# Antibody substitutions against a bacterial Fis family transcriptional regulator

Target, the Fis family transcriptional regulator: MNNDLTDQVMTKEELLERAKTLATPIDFENLIADGILKKKGAGYVILDMNRLPEHAKSQIIGCSEGTVKFSKSTKSAQKLVDKLSK

Starting antibody Fv, numbered sequentially along each chain: VH: QVQLPESGPRLVKPSETLSLTCSVSGESPIFSLIYFTWIRQHPGKGLEWIGNIKNFWKIYYSPSLKTRLTISIDTSKNQFYLRLNSATAADTAVYYCARIEETVDIDELTEHKKAVWGQGTTVTVSS VL: DIVMTQSPLSLPVTPGEPASISCRSSQSLLYSNGNNYLDWYLQKPGQSPQLLIYLASNRASGVPDRFSGSGSGTYFTLKISRVEAEDVGVYYCMQSLQSLFTFGQGTKVEIK

All structures and outcomes here are computed predictions, unconfirmed by experiment.

## Heavy-chain F31Q and E111W, light-chain N35I

Q: How do heavy-chain F31Q and E111W fare together with light-chain N35I?

A: The variant ranks better and becomes the working design. In CDR-H3, glutamate 111 only grazes target V9, whereas tryptophan lies against V9 and M10 and hydrogen-bonds to the M10 backbone. Light-chain I35 gains a faint contact with target V9. In CDR-H1, glutamine gives up phenylalanine's packing against target A19, L22, A77 and L80, just brushing L80. The tryptophan may outweigh that sacrifice, but the effects cannot be separated.

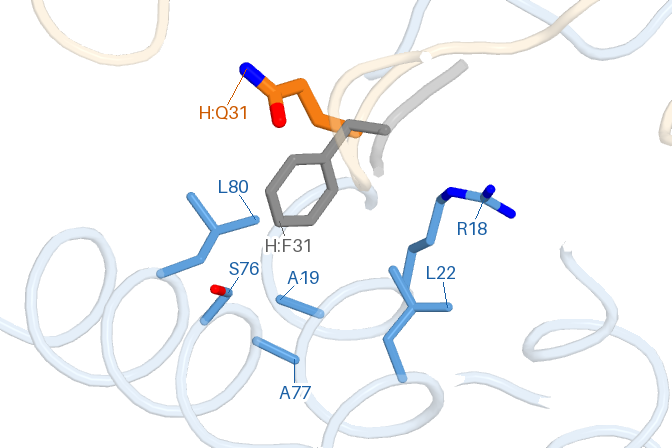
Heavy-chain F31Q, with the old side chain gray, the new one orange, and target residues including A19, L22 and L80 blue. The close-ups each come from a single predicted structure, whose polar contacts are dashed; the text counts only contacts that most of the models share.

## Light-chain Y31K

Q: What does light-chain Y31K do in CDR-L1?

A: It brings a predicted gain and joins the working design. Tyrosine has no stable target contact, while lysine hydrogen-bonds to the backbone of target T6. Heavy-chain E102 and W111 also gain hydrogen bonds, to target Q8 and the V9 backbone. A flexible, positive side chain plausibly suits this acidic N-terminal loop.

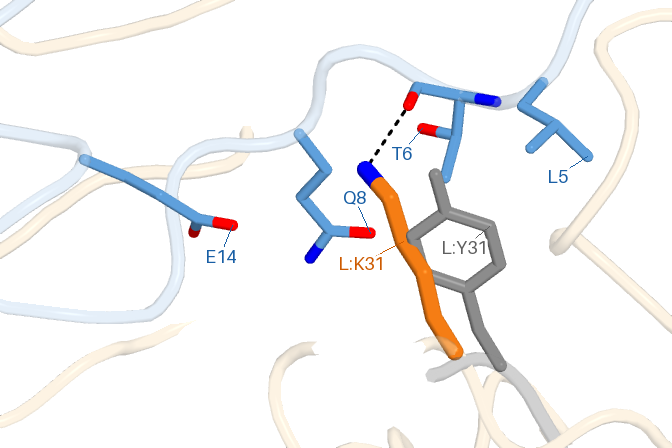
Light-chain Y31K with target L5, T6, Q8 and E14.

## Heavy-chain S32R

Q: Where does heavy-chain S32R, in CDR-H1, rank?

A: It ranks worse than the working design. Serine and arginine both merely skim target R18, and heavy-chain W57 loses its hydrogen bond to the target K57 backbone. Repulsion between the arginines is possible, but the local contacts do not explain the result.

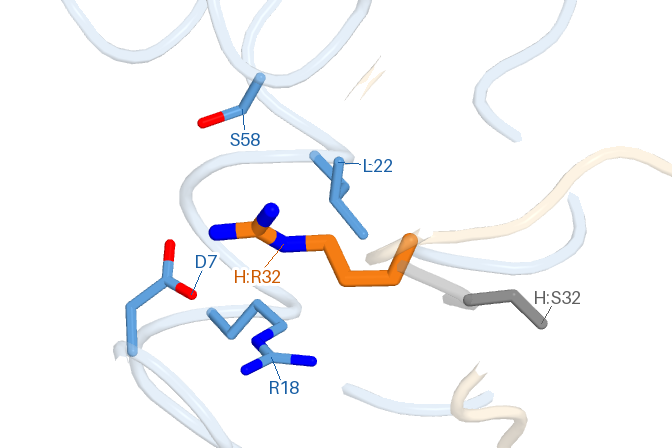
Heavy-chain S32R near target R18 and L22, with the old binder laid onto the new pose.

## Light-chain Y37Q

Q: What follows from light-chain Y37Q in CDR-L1?

A: A large predicted loss follows. Tyrosine rests against target T6, Q8 and M10, while glutamine hardly reaches V9. The pose shifts, and light-chain K31 and heavy-chain E102 and W111 lose hydrogen bonds to the target's N-terminal loop. The broad ring probably helps position that loop.

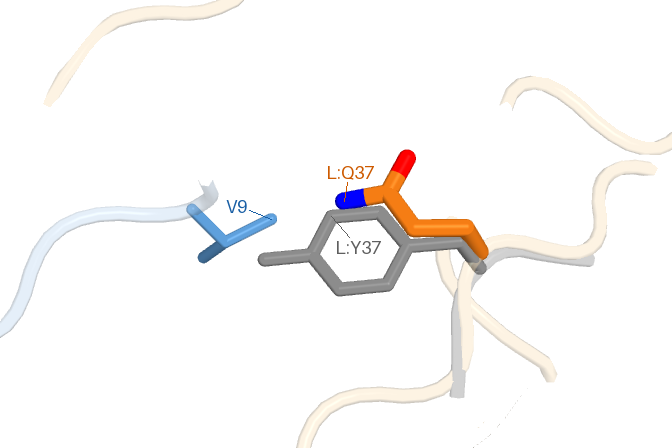
Light-chain Y37Q and target V9, with the old binder overlaid on the new pose.

## Heavy-chain D107Q

Q: How does the design respond to heavy-chain D107Q in CDR-H3?

A: It comes out far behind in the prediction. Aspartate forms a salt bridge with target K83, while neutral glutamine offers that residue only a backbone hydrogen bond. The pose moves, and heavy-chain F56 and W57 lose packing against target I61 and I60. Despite new contacts elsewhere, the charge pair appears to be an important anchor.

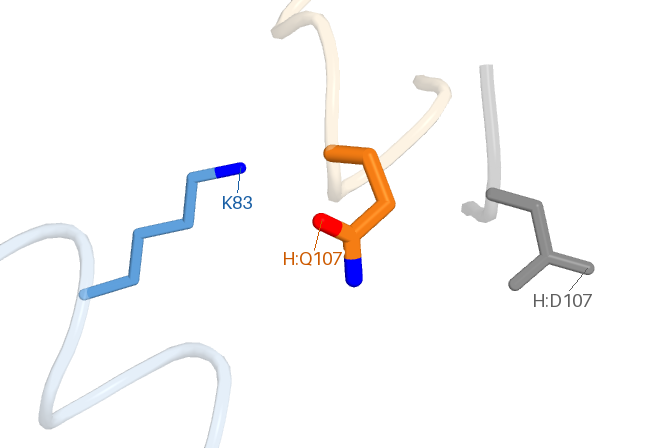
Heavy-chain D107Q and target K83, with the old binder laid onto the new pose.

## Heavy-chain S32R and F56W, light-chain L55E

Q: What happens when heavy-chain S32R and F56W accompany light-chain L55E?

A: The variant ranks far worse. In the working design, heavy-chain S32 grazes target R18, heavy-chain F56 meets target I60 and I61, and light-chain L55 meets target M10. The variant cannot be placed reliably, so its contacts are unknown. Extra ring bulk or a charge beside methionine might add to the loss seen with S32R alone.

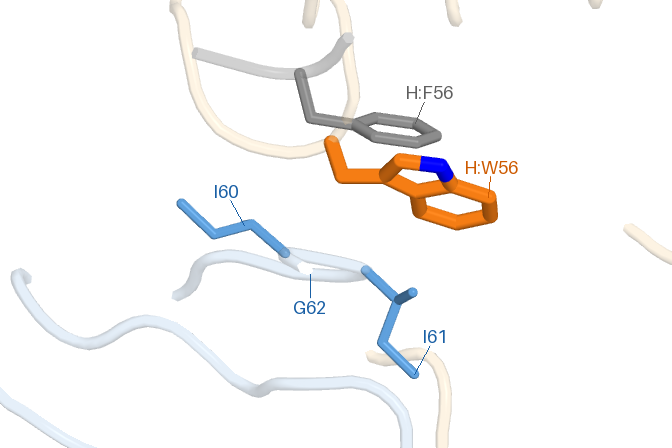
Heavy-chain F56W with target I60, I61 and G62.

## Heavy-chain E102Y, light-chain Y37I and L100I

Q: How does heavy-chain E102Y perform with light-chain Y37I and L100I?

A: The combination is a predicted loss. Heavy-chain Y102 still touches target Q8 but lacks glutamate's hydrogen bond. Light-chain I37 trades tyrosine's packing for a glancing contact with target V9, and light-chain I100 loses a faint contact with target N2. The pose shifts. Removing the light-chain ring may contribute, as Y37Q suggests.

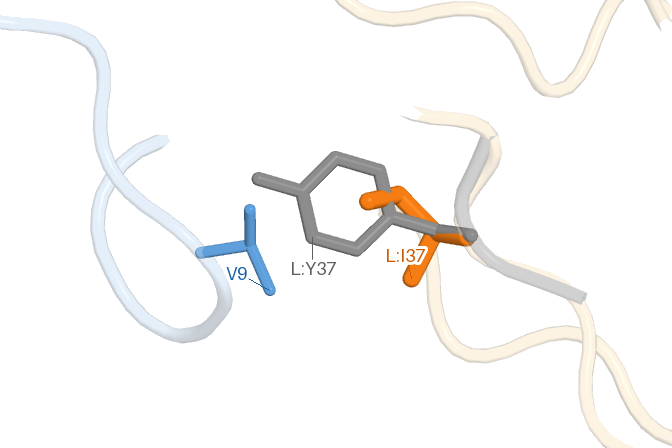
Light-chain Y37I and target V9, with the old binder superposed on the new pose.

## Heavy-chain L33V

Q: What is the effect of heavy-chain L33V in CDR-H1?

A: The variant falls far behind in the prediction. Leucine sits against target Q8 and R18, whereas valine only brushes D7 and M10. Contacts along the target loop rearrange, with light-chain K31 bonding to the backbone of target L5 instead of T6. Leucine's reach seems to matter, since both side chains are hydrophobic.

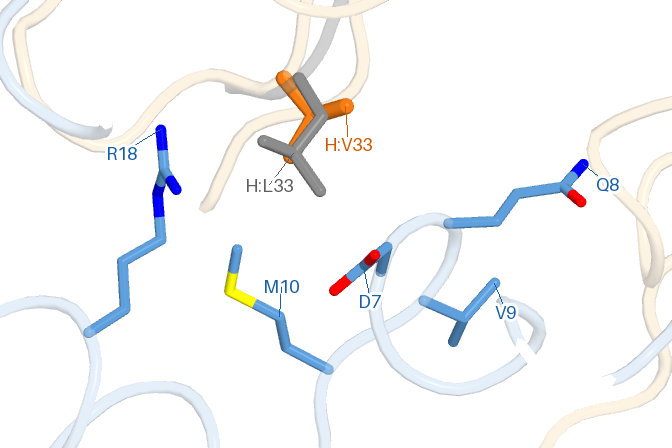
Heavy-chain L33V with target D7, Q8, M10 and R18.

## Heavy-chain L33D, E102D and V104A

Q: Where do heavy-chain L33D, E102D and V104A leave the design?

A: It ranks far worse. The original side chains respectively pack against target Q8 and R18, hydrogen-bond to Q8, and touch L15. No dependable pose emerges for the variant. Shorter side chains and less hydrophobic surface are plausible causes, though none is isolated.

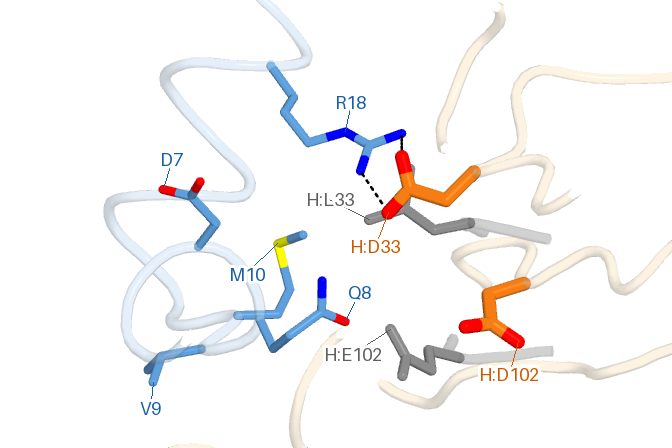
Heavy-chain L33D and E102D with target D7, Q8, V9, M10 and R18.

## Light-chain Q98M

Q: How does light-chain Q98M fare in CDR-L3?

A: It comes out behind in the prediction. Glutamine lies against target N3, while methionine finds no lasting partner. The pose changes, and heavy-chain E102 and W111 lose their hydrogen bonds to target Q8 and V9. An amide probably suits this polar end of the target better.

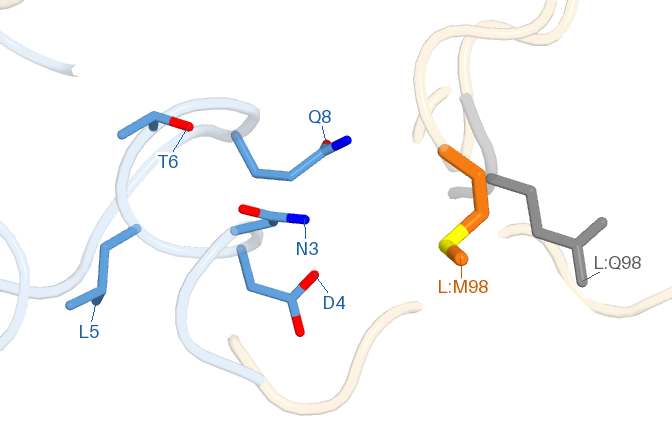
Light-chain Q98M with target N3, D4, L5, T6 and Q8.

## Light-chain S99A

Q: What does light-chain S99A change in CDR-L3?

A: The prediction is about level, and the working design keeps serine. Its backbone hydrogen bond with target D4 gives way to a slight touch from alanine. Other contacts come and go: heavy-chain L33 gains target D7, while light-chain Y37 loses target T6. These exchanges may cancel out.

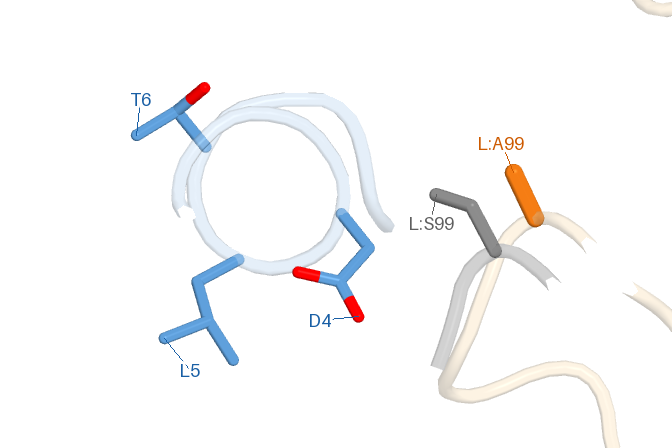
Light-chain S99A with target D4, L5 and T6.

## Light-chain L55F

Q: Where does light-chain L55F, in CDR-L2, rank?

A: It ranks worse. Leucine nestles against target M10, but phenylalanine holds no consistent contact. The pose shifts, and heavy-chain E102 loses touch with target Q8. The larger, rigid ring may fit this spot poorly.

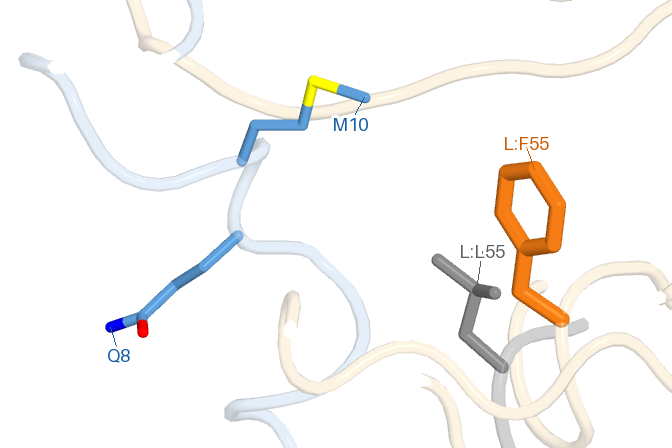
Light-chain L55F with target Q8 and M10.

## Heavy-chain Q31M

Q: What comes of heavy-chain Q31M in CDR-H1?

A: It comes out ahead in the prediction and enters the working design. Where glutamine only skims target L80, methionine packs among L15, R18, A19, L22 and L80. Its flexible, nonpolar chain likely suits this largely hydrophobic helical patch. Heavy-chain I30 and I106 also gain packing against target L80 and L84, although light-chain N33 loses target E14.

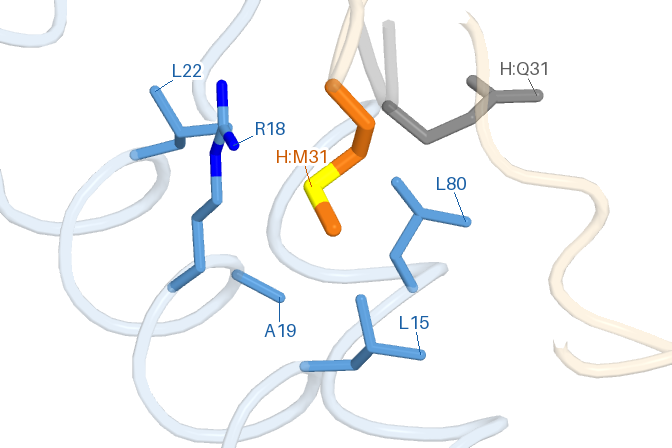
Heavy-chain Q31M with target L15, R18, A19, L22 and L80.

## Light-chain Y37Q, L97S and L100N

Q: How do light-chain Y37Q, L97S and L100N perform together?

A: They produce a large predicted loss. Position 37 exchanges its hold on target T6 and Q8 for packing against V9. The leucines rest on target L5 and M1 and make backbone hydrogen bonds to T6 and N3, but their polar replacements have no stable contacts in the shifted pose. Y37Q alone already ranks far worse, so the leucines' share is uncertain.

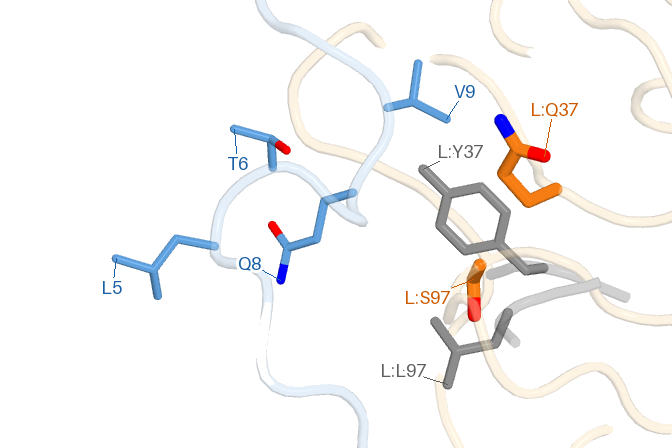
Light-chain Y37Q and L97S with target L5, T6, Q8 and V9.

## Heavy-chain I106G, light-chain L97Y and S99R

Q: What results from heavy-chain I106G with light-chain L97Y and S99R?

A: The variant lands far behind in the prediction. Glycine loses isoleucine's packing against target K83 and L84, making only a backbone hydrogen bond to K83. Tyrosine loses leucine's contacts with target L5 and T6. Arginine replaces serine's hydrogen bonds to target D4 with a salt bridge and also reaches D7. The pose shifts, and the new charge pair apparently cannot offset what is lost.

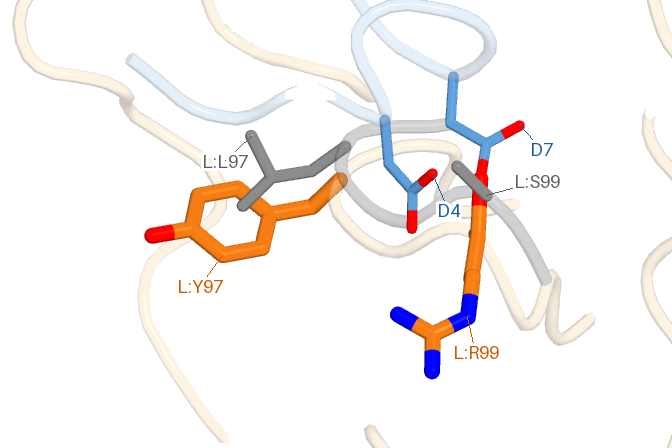
Light-chain S99R and L97Y near target D4 and D7, with the old binder laid onto the new pose.

## Heavy-chain M31F, E102L and W111E

Q: How does a variant with heavy-chain M31F, E102L and W111E compare?

A: It ranks worse than the working design. Phenylalanine covers much of methionine's patch but misses target L15. Leucine loses glutamate's hydrogen bond to target Q8. Heavy-chain E111 touches target V9 but gives up tryptophan's hydrogen bond there and its packing against Q8 and M10. The pose shifts; the CDR-H3 changes look more disruptive, though this variant cannot establish that.

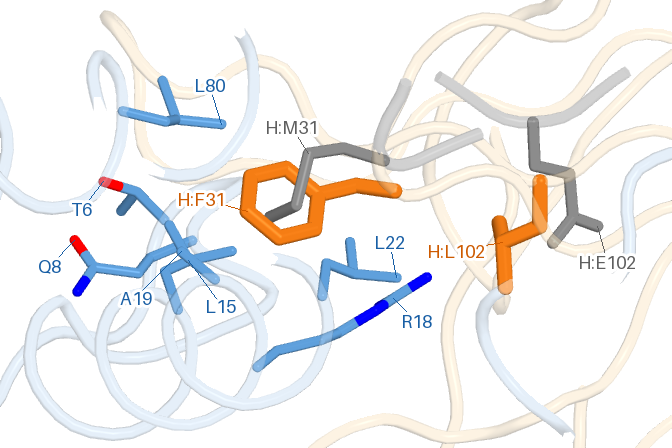
Heavy-chain M31F and E102L with target residues including Q8, L15, R18 and L80.

## Heavy-chain F56E

Q: What does heavy-chain F56E do in CDR-H2?

A: The predicted loss is large. Phenylalanine spans target I60, I61 and G62, where a loop enters a strand. Glutamate keeps I61 and hydrogen-bonds to the G62 backbone, but loses I60. That bond probably cannot repay the cost of removing the ring and placing a charge beside nonpolar side chains.

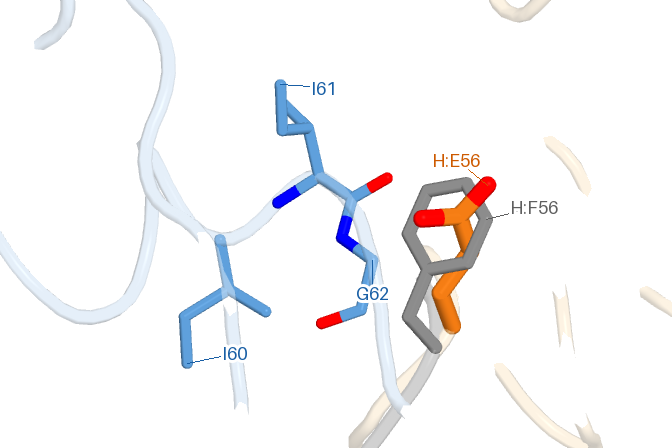
Heavy-chain F56E with target I60, I61 and G62.

## Heavy-chain W111N

Q: How does heavy-chain W111N fare in CDR-H3?

A: It comes out behind in the prediction. Tryptophan covers target Q8 and M10 and hydrogen-bonds to the V9 backbone. Asparagine touches M10 and bonds to its backbone, but loses Q8. Since both supply a hydrogen bond, tryptophan's broad surface is the likely advantage.

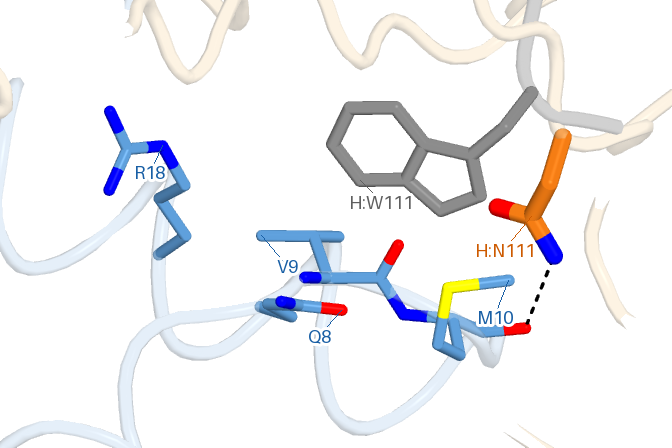
Heavy-chain W111N with target Q8, V9, M10 and R18.

## Heavy-chain F31M and E111W, light-chain Y31K and N35I

The best design overall carries these substitutions, with heavy-chain M31 reached by way of glutamine. It ranks far better than the start, and its predicted interface is moderately confident.

Final design: VH: QVQLPESGPRLVKPSETLSLTCSVSGESPIMSLIYFTWIRQHPGKGLEWIGNIKNFWKIYYSPSLKTRLTISIDTSKNQFYLRLNSATAADTAVYYCARIEETVDIDELTWHKKAVWGQGTTVTVSS VL: DIVMTQSPLSLPVTPGEPASISCRSSQSLLKSNGINYLDWYLQKPGQSPQLLIYLASNRASGVPDRFSGSGSGTYFTLKISRVEAEDVGVYYCMQSLQSLFTFGQGTKVEIK

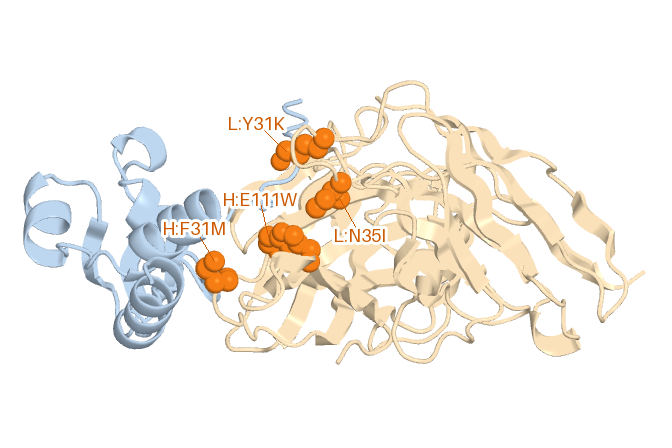
The final complex, with the target pale blue, the binder pale orange, and side chains that differ from the start as orange spheres.

## What this target wants from a binder

Along the target's N-terminal loop, the predictions favor broad rings and well-placed hydrogen bonds: light-chain Y37 and heavy-chain W111, supported by lysine at light-chain 31 and glutamine at light-chain 98. Leucine is preferred at heavy-chain 33 and light-chain 55. Heavy-chain E102 and light-chain I35, L97 and L100 also contact this loop, but are changed only in combinations. Light-chain 99 tolerates alanine.

On the target's helices, the predictions favor nonpolar methionine over glutamine at heavy-chain 31, and a negative charge at heavy-chain 107 opposite target K83. Beside target I60 and I61, they favor phenylalanine at heavy-chain 56.

The predictions argue against replacing the contacting rings with smaller polar groups, neutralizing heavy-chain D107, shortening heavy-chain L33, enlarging light-chain L55 to phenylalanine, or putting arginine at heavy-chain 32.